# Minibinder mutations against dTTP/UTP pyrophosphatase

Target, dTTP/UTP pyrophosphatase: MTDIILASQSPRRKQLLELAEITFEIRIADIDETPPPGMPGEEVPEHLAREKAAVIAKNNPGAIVIAADTIVLLDNEILGKPVNEEDAVAILKKLSGRMHQVVSGVCIQKGNEVYSFSATTEVYFRSLTEEQIRHYVTNYHPYDKAGAYAIQEWIGIVGIEKINGDYYNVMGLPVGQVVEYLRELQLLD

Starting binder, 89 residues: HEDVPEEELRRRFRRNVRLYLRRRARYAREGRLQHFRDYFQLGRFAVRLLGDGTAILELPSGEKVEYDVDDYGSIDELFRAVYRVMKRQ

Predicted starting complex, target first:
């Protein structure tokens, strides 16, 4: 049985793989997550996923390593994790009434075999009132979340009109595509 | 770094392009091709695959060679074209 390693501490990624009935271990390596200068934002998460996977795979050559990175893009701007309450409110005001993209990069690596892909989901926010934004920030504390929100929380229910793409990608892992690749790797080899 | 035999390169190329074609077909049905990106390593080279059918062979030098996947009648035909360039490196 080939060991699977999730190279992420994200509770959401752990939960999604568990729900997909995948057995795995978690191992983390610190990397510099500074995007390369000039790299288009949409390419950043796949690049970082490959870097994370490479570090773990080097020390675990027989294991299948799954690494991921997820960003929120509004036009050409990466919206990170808010640094405080005011920043979270400002981020959500930027997203209000607009479409933004959630882009995940995933890398699956076994030894020297590397496969990676990008998954993009379009997310359409309704126009949010200041009261709604402040209610969410004050009661849900979205400081560990890119874009200052989680789709599975209250704001997704009342504030998101629709998505085009994978819901689980918005949570942080396009887990269906991960499972599809794992099947192809096992079935073909 | 390791020299990978032609037959192993062909096998990896075929596997990953087959996956790309299935994933691309799904994205097309869902109207999301503009965001599609796949990548795999092929020995000293790398291959990037895009939703519009563009395949990019990245050479060890950093130079890039483009192919249109849809111009080839089979994955093996595409591999032969790609391998011809790889051999010259």

The site combines an exposed target strand, a helix bearing Gln177, Glu180, Tyr181 and Glu184, and a charged patch around Glu43 and Arg50. The binder's first strand pairs with the backbone of target Val114, Ser116 and Ser118, while its arginine-rich first helix faces aromatic and acidic side chains.

All structures and binding effects here are computed, not measured. Each round mutates the incumbent, the best binder so far.

## Round 1: Arg37Lys

Compared with the starting incumbent, the binder carrying Arg37Lys shows about the same predicted affinity. On the first strand, lysine keeps the salt bridge to target Glu43 and the backbone hydrogen bond to Ser118. The lost bridge to target Glu42 appears dispensable, but the mutation is not kept.

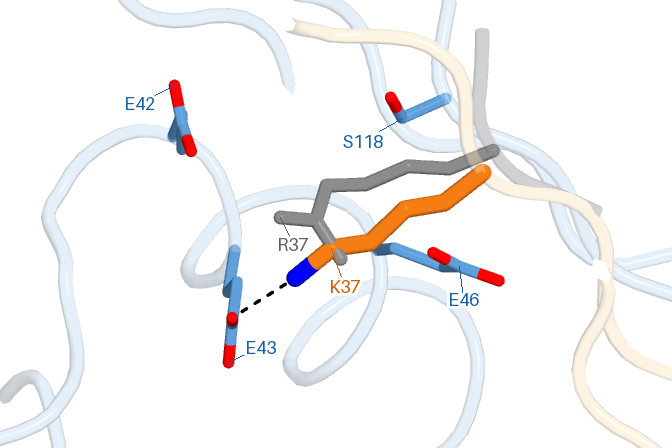
Arg37Lys near target Glu42, Glu43 and Ser118, with the old side chain gray, the new orange and target residues blue. Only one of the repeated predictions is pictured each time, with dashes for its possible hydrogen bonds; some don't hold up in repeat predictions, and the text doesn't count them.

## Round 2: Gln41Glu

If Gln41Glu is tested, it should come out far behind the incumbent. Strand residue Gln41 rests against target Val114 and bonds to its backbone; the variant cannot be placed reliably. Repulsion from neighboring target Glu113 is one possible cause.

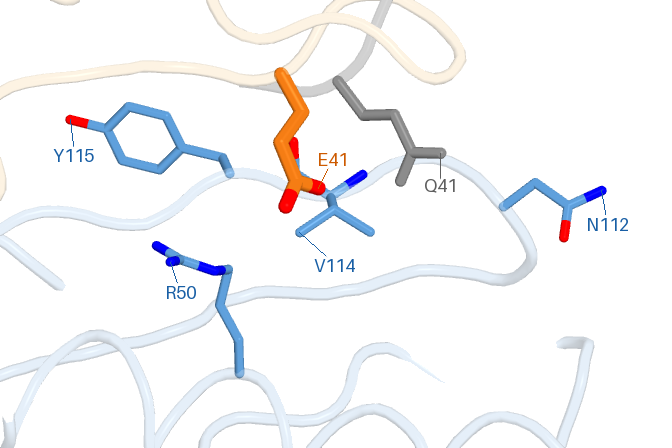
Gln41Glu overlaid on the incumbent's pose, near target Asn112 and Val114.

## Round 3: Arg23Val

Once Arg23Val is introduced, the binder is predicted to become much weaker. Helix residue Arg23 lies against target Phe117 and hydrogen-bonds to Gln177. Short, nonpolar valine probably cannot fill both roles, and no dependable binding arrangement emerges.

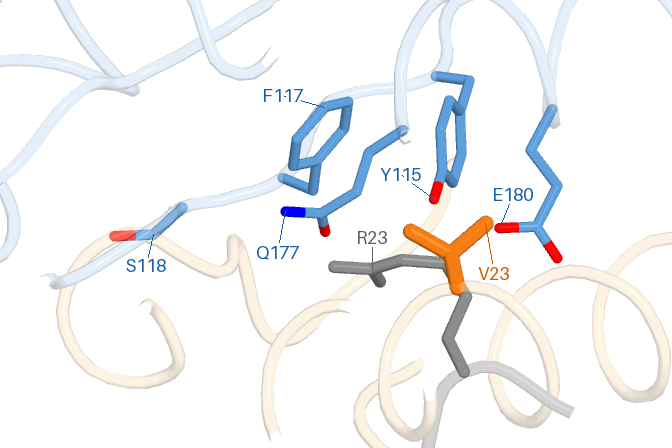
Arg23Val overlaid on the incumbent's pose, near target Phe117 and Gln177.

## Round 4: Leu19Val

For the Leu19Val variant, the modelled interface binds better, making it the incumbent. This helix position still touches target Tyr115 and Tyr181, while exchanging Glu180 for Glu184. The smaller hydrophobic side chain may fit more comfortably against the rings.

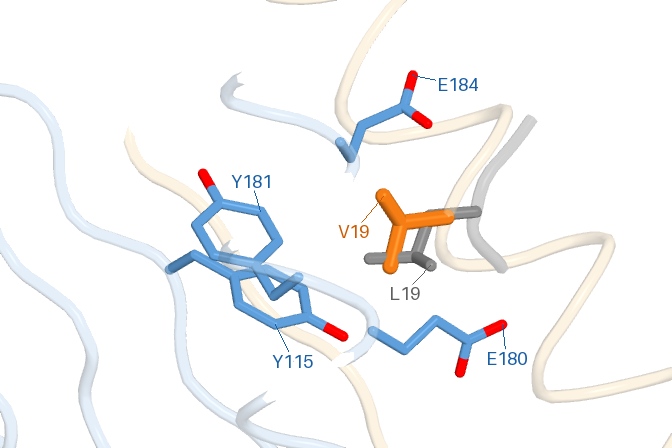
Leu19Val among target Tyr115, Glu180, Tyr181 and Glu184.

## Round 5: Gln41Glu

Gln41Glu, now alongside Val19, is predicted to destabilize the complex greatly. The incumbent's pairing with target Val114 gives way to an uncertain placement, so the helix change does not rescue glutamate.

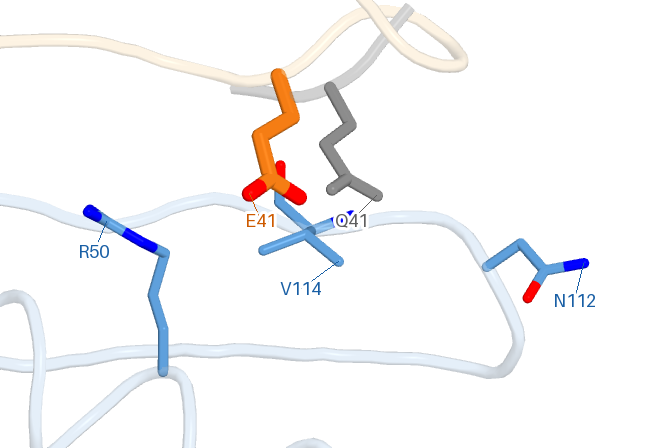
Gln41Glu overlaid on the incumbent's pose, near target Arg50, Asn112 and Val114.

## Round 6: Arg12His and Arg22Lys

This variant is a much weaker predicted binder than the incumbent. In the helix, His12 loses arginine's packing and salt bridge with target Glu113, while Lys22 retains the bridge to Glu184. That points toward position 12, although neither mutation is isolated.

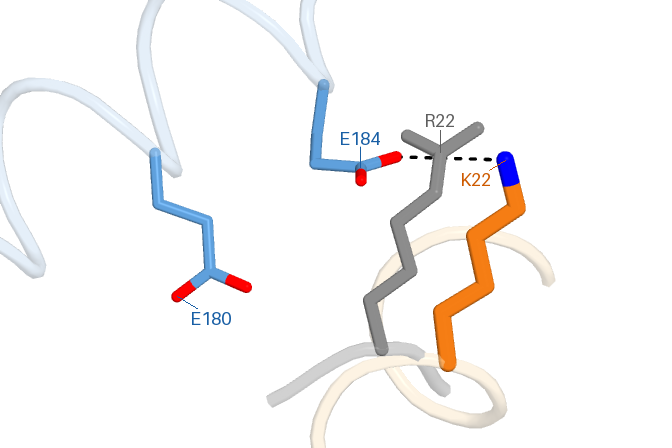
Arg22Lys beside target Glu180 and Glu184.

## Round 7: Arg23Glu

Against the incumbent, the binder carrying Arg23Glu shows a large loss of computed affinity. Arg23 contacts target Phe117, Gln177 and the Ser118 backbone, whereas the variant finds no convincing pose. Reversing the charge near target Glu180 may compound the loss of arginine's reach and hydrogen-bond donors.

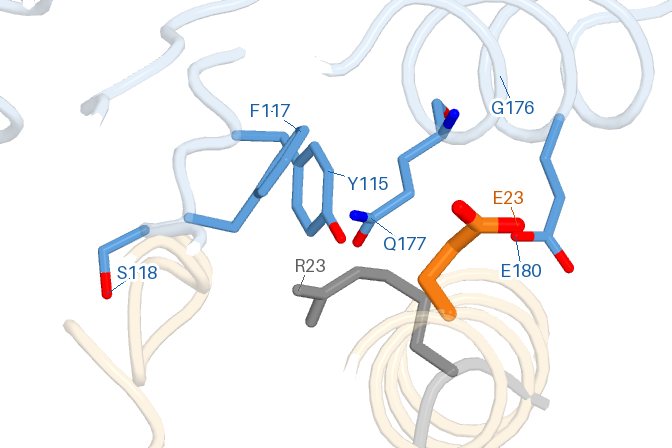
Arg23Glu overlaid on the incumbent's pose, near target Phe117, Ser118, Gln177 and Glu180.

## Round 8: Arg15Lys and Arg37Lys

If tested, this pair should fall far behind the incumbent. Helix residue Lys15 still bridges to target Glu113 and touches Leu185, adding Leu188. Lys37 keeps its bonds to target Glu43 and Ser118 but loses packing against Glu43. These small shifts do not explain the drop; round 1 casts suspicion on Arg15Lys or the combination.

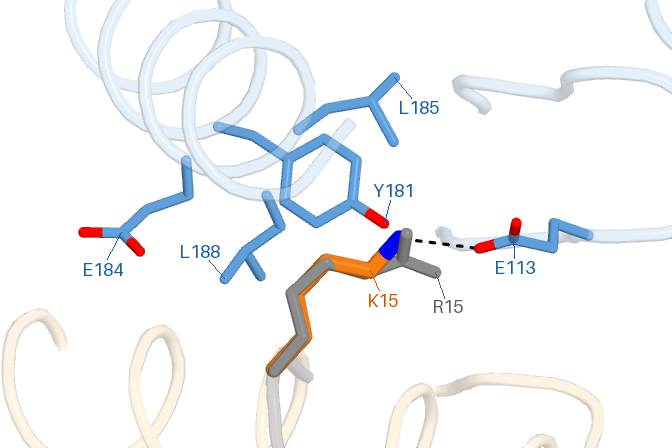
Arg15Lys near target Glu113, Leu185 and Leu188.

## Round 9: Asp38Met and Gly73Val

With both mutations introduced, predicted binding becomes weaker. Strand residue Asp38 touches and hydrogen-bonds to target Tyr115; methionine leans on Tyr181 instead. The lost bond may matter, but Val73, without lasting target contact, could also strain its loop.

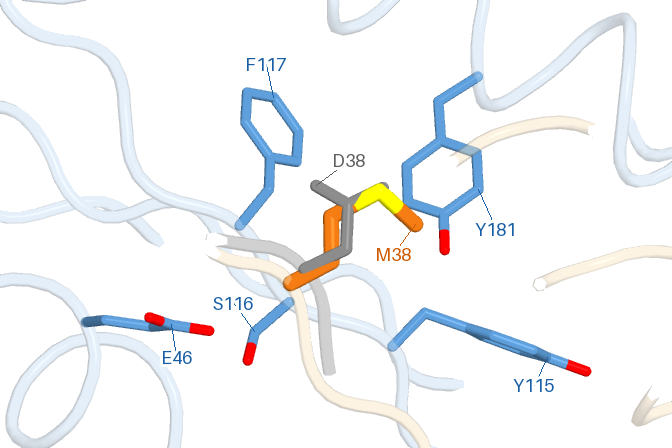
Asp38Met near target Tyr115 and Tyr181.

## Round 10: Glu2Gln and Tyr39His

For this variant, the modelled interface binds about as well, and the incumbent stays. Loop residue 2 loses contact with target Asn112. On the strand, His39 preserves packing against target Arg50 and backbone pairing with Ser116, suggesting that another flat ring can serve.

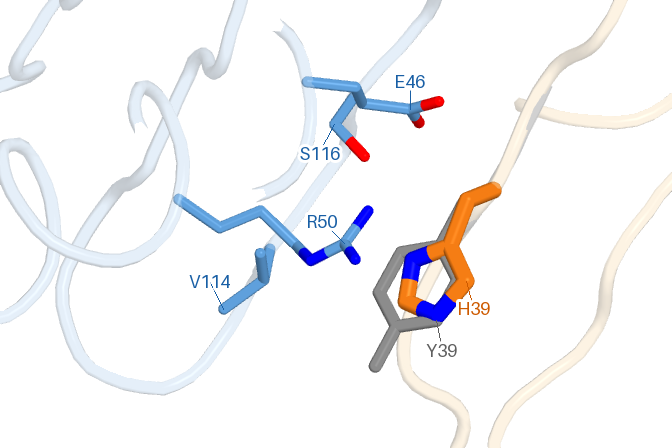
Tyr39His near target Arg50 and Ser116.

## Round 11: Tyr39Leu

Tyr39Leu is expected to destabilize the complex. Contacts with target Arg50 and Ser116 persist, so they offer no direct explanation. Tyrosine and histidine may suit arginine's planar end better than branched leucine does.

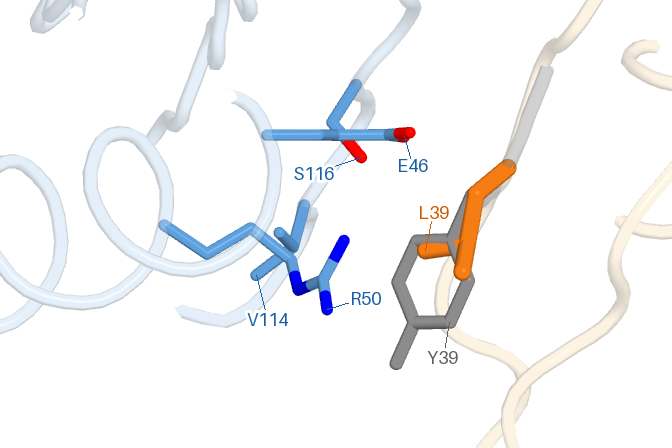
Tyr39Leu near target Arg50 and Ser116.

## Round 12: His35Tyr

The His35Tyr variant is a stronger predicted binder and replaces the incumbent. In this loop, histidine only grazes the target. Tyrosine hydrogen-bonds to target Gln101 and Glu122 and packs against both and Thr120, probably because its larger ring and hydroxyl reach farther.

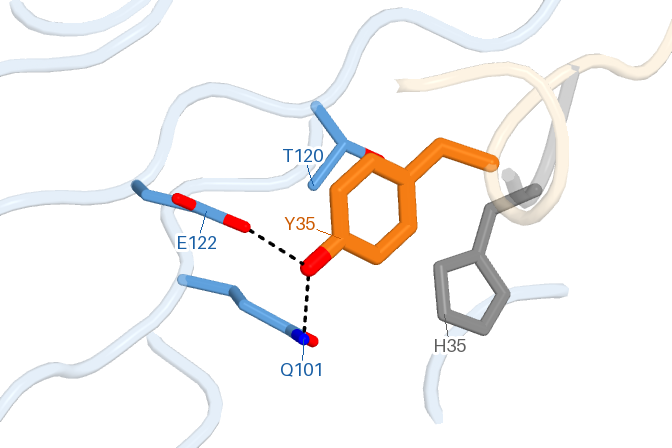
His35Tyr beside target Gln101, Thr120 and Glu122.

## Round 13: Asn16Asp and Arg22Gln

Relative to the incumbent, this double helix mutant shows a loss of predicted affinity. Position 16 trades a hydrogen bond to target Tyr181 for packing against Tyr115, and position 22 loses its salt bridge to Glu184. Both mutations make the helix less positive, which plausibly suits this acidic surface poorly.

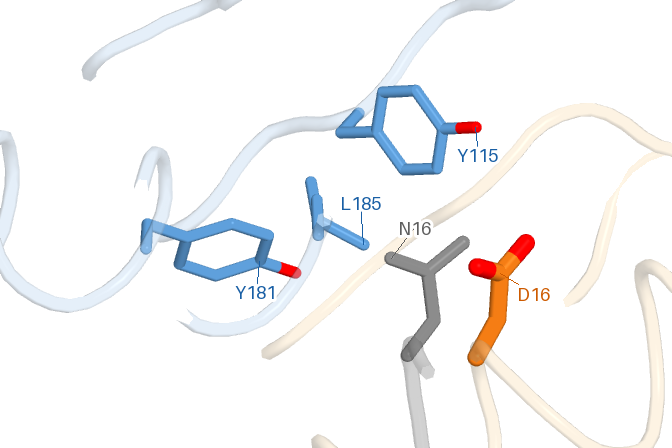
Asn16Asp near target Tyr115, Tyr181 and Leu185.

## Round 14: Gln41Glu

Tested alongside Tyr35, Gln41Glu should trail the incumbent by a wide margin. The binder adopts a different pose, in which position 41 leaves target Val114 and has no stable partner. An acid here again seems to disfavor strand pairing.

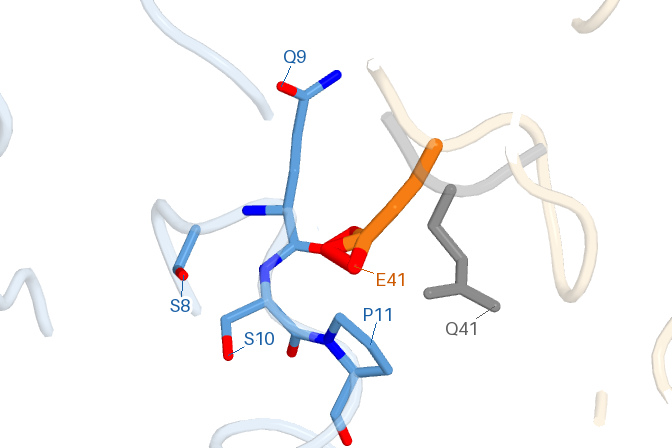
Gln41Glu near target Ser8, Gln9, Ser10 and Pro11, with the incumbent overlaid on the variant's pose.

## Round 15: Val4Leu and Phe36Leu

Once these loop mutations are introduced, predicted binding tightens, and both are carried forward. Neither original residue holds the target; Leu4 now brushes target Asn112, while Leu36 stays unengaged. Binder Arg12 gains a hydrogen bond to target Asn112 and binder Asn16 packs against target Tyr181, though other contacts lapse. The benefit may be indirect and cannot be assigned to either mutation.

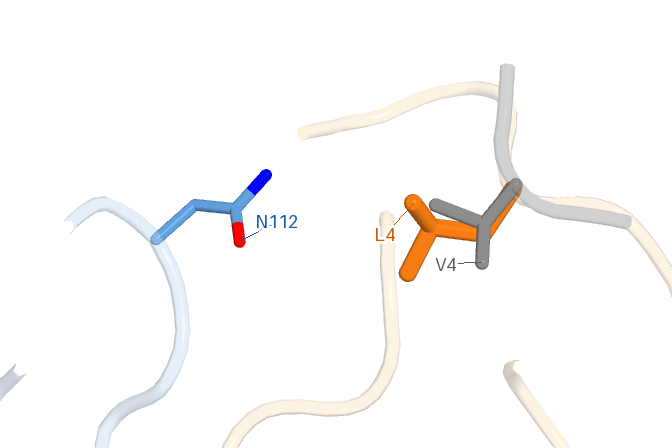
Val4Leu beside target Asn112.

## Round 16: Arg12Gln and Arg22Lys

For this pair, the computed interface binds much the same, so neither mutation is kept. Gln12 loses the bond to target Asn112 but still rests against Glu113. Lys22 keeps the bridge to target Glu184 and drops Glu180. This supports His12 as the liability in round 6, although the backgrounds differ.

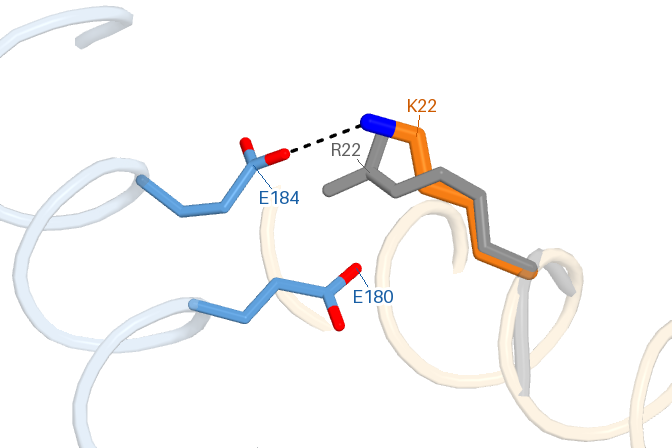
Arg22Lys near target Glu180 and Glu184.

## Round 17: Arg26Met

Arg26Met leaves the complex's predicted stability essentially unchanged, and the incumbent stays. This helix position gives up a hydrogen bond to target Gln177 and a salt bridge to Glu180. Competition from water may make those interactions worth little.

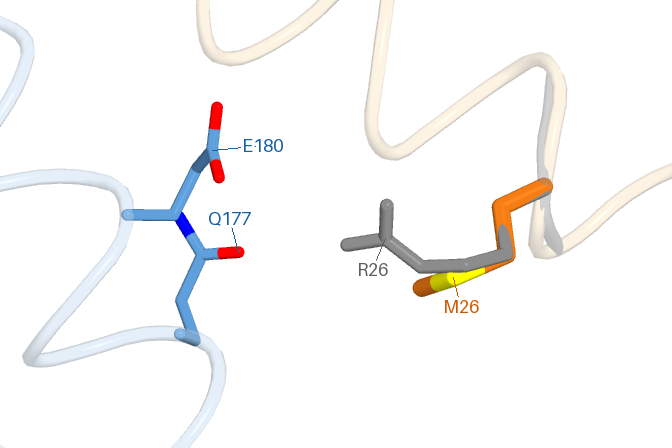
Arg26Met near target Gln177 and Glu180.

## Round 18: Arg37Lys

The Arg37Lys variant is about level with the incumbent in predicted binding and is not adopted. Lysine loses the bridge to target Glu43 but retains packing and backbone bonding with Ser118, suggesting that strand pairing matters more than this ion pair.

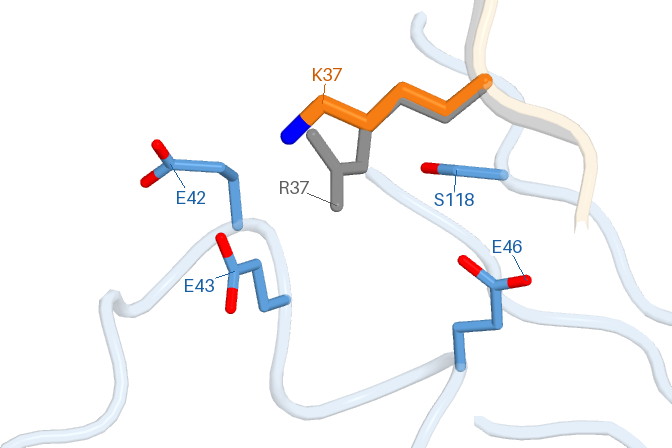
Arg37Lys near target Glu43 and Ser118.

## What the predictions favor

The best design carries Val4Leu, Leu19Val, His35Tyr and Phe36Leu, and is predicted to bind far better than the start.

Final binder: HEDLPEEELRRRFRRNVRVYLRRRARYAREGRLQYLRDYFQLGRFAVRLLGDGTAILELPSGEKVEYDVDDYGSIDELFRAVYRVMKRQ

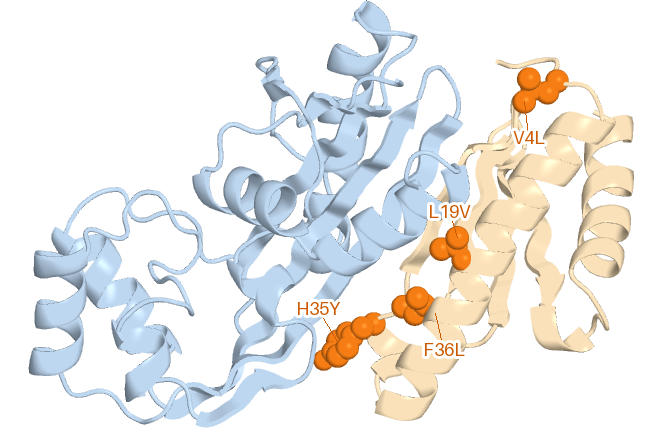
The final complex, with the target pale blue, the binder pale orange and side chains that differ from the start as orange spheres.

The predictions favor a binder strand whose positions 37, 39 and 41 pair with the target backbone. Position 37 accepts arginine or lysine, 39 appears to prefer a flat ring against target Arg50, and 41 favors neutral glutamine over glutamate. In the preceding loop, binder Tyr35 supplies reach and hydrogen bonds. Leucines at 4 and 36 are favored as a pair.

On the binder helix, the models prefer compact Val19 against the target tyrosines, Arg23 against target Phe117, and positive charge facing target Glu113 and Glu184. Binder Arg15 is prudent to keep, while Arg26 is replaceable.

The clearest binder changes to avoid are Gln41Glu, Arg23Val and Arg23Glu, followed by Tyr39Leu. Histidine at 12, lysine at 15, methionine at 38 and a less positive helix at 16 and 22 are also suspect, though that evidence comes only from paired mutations.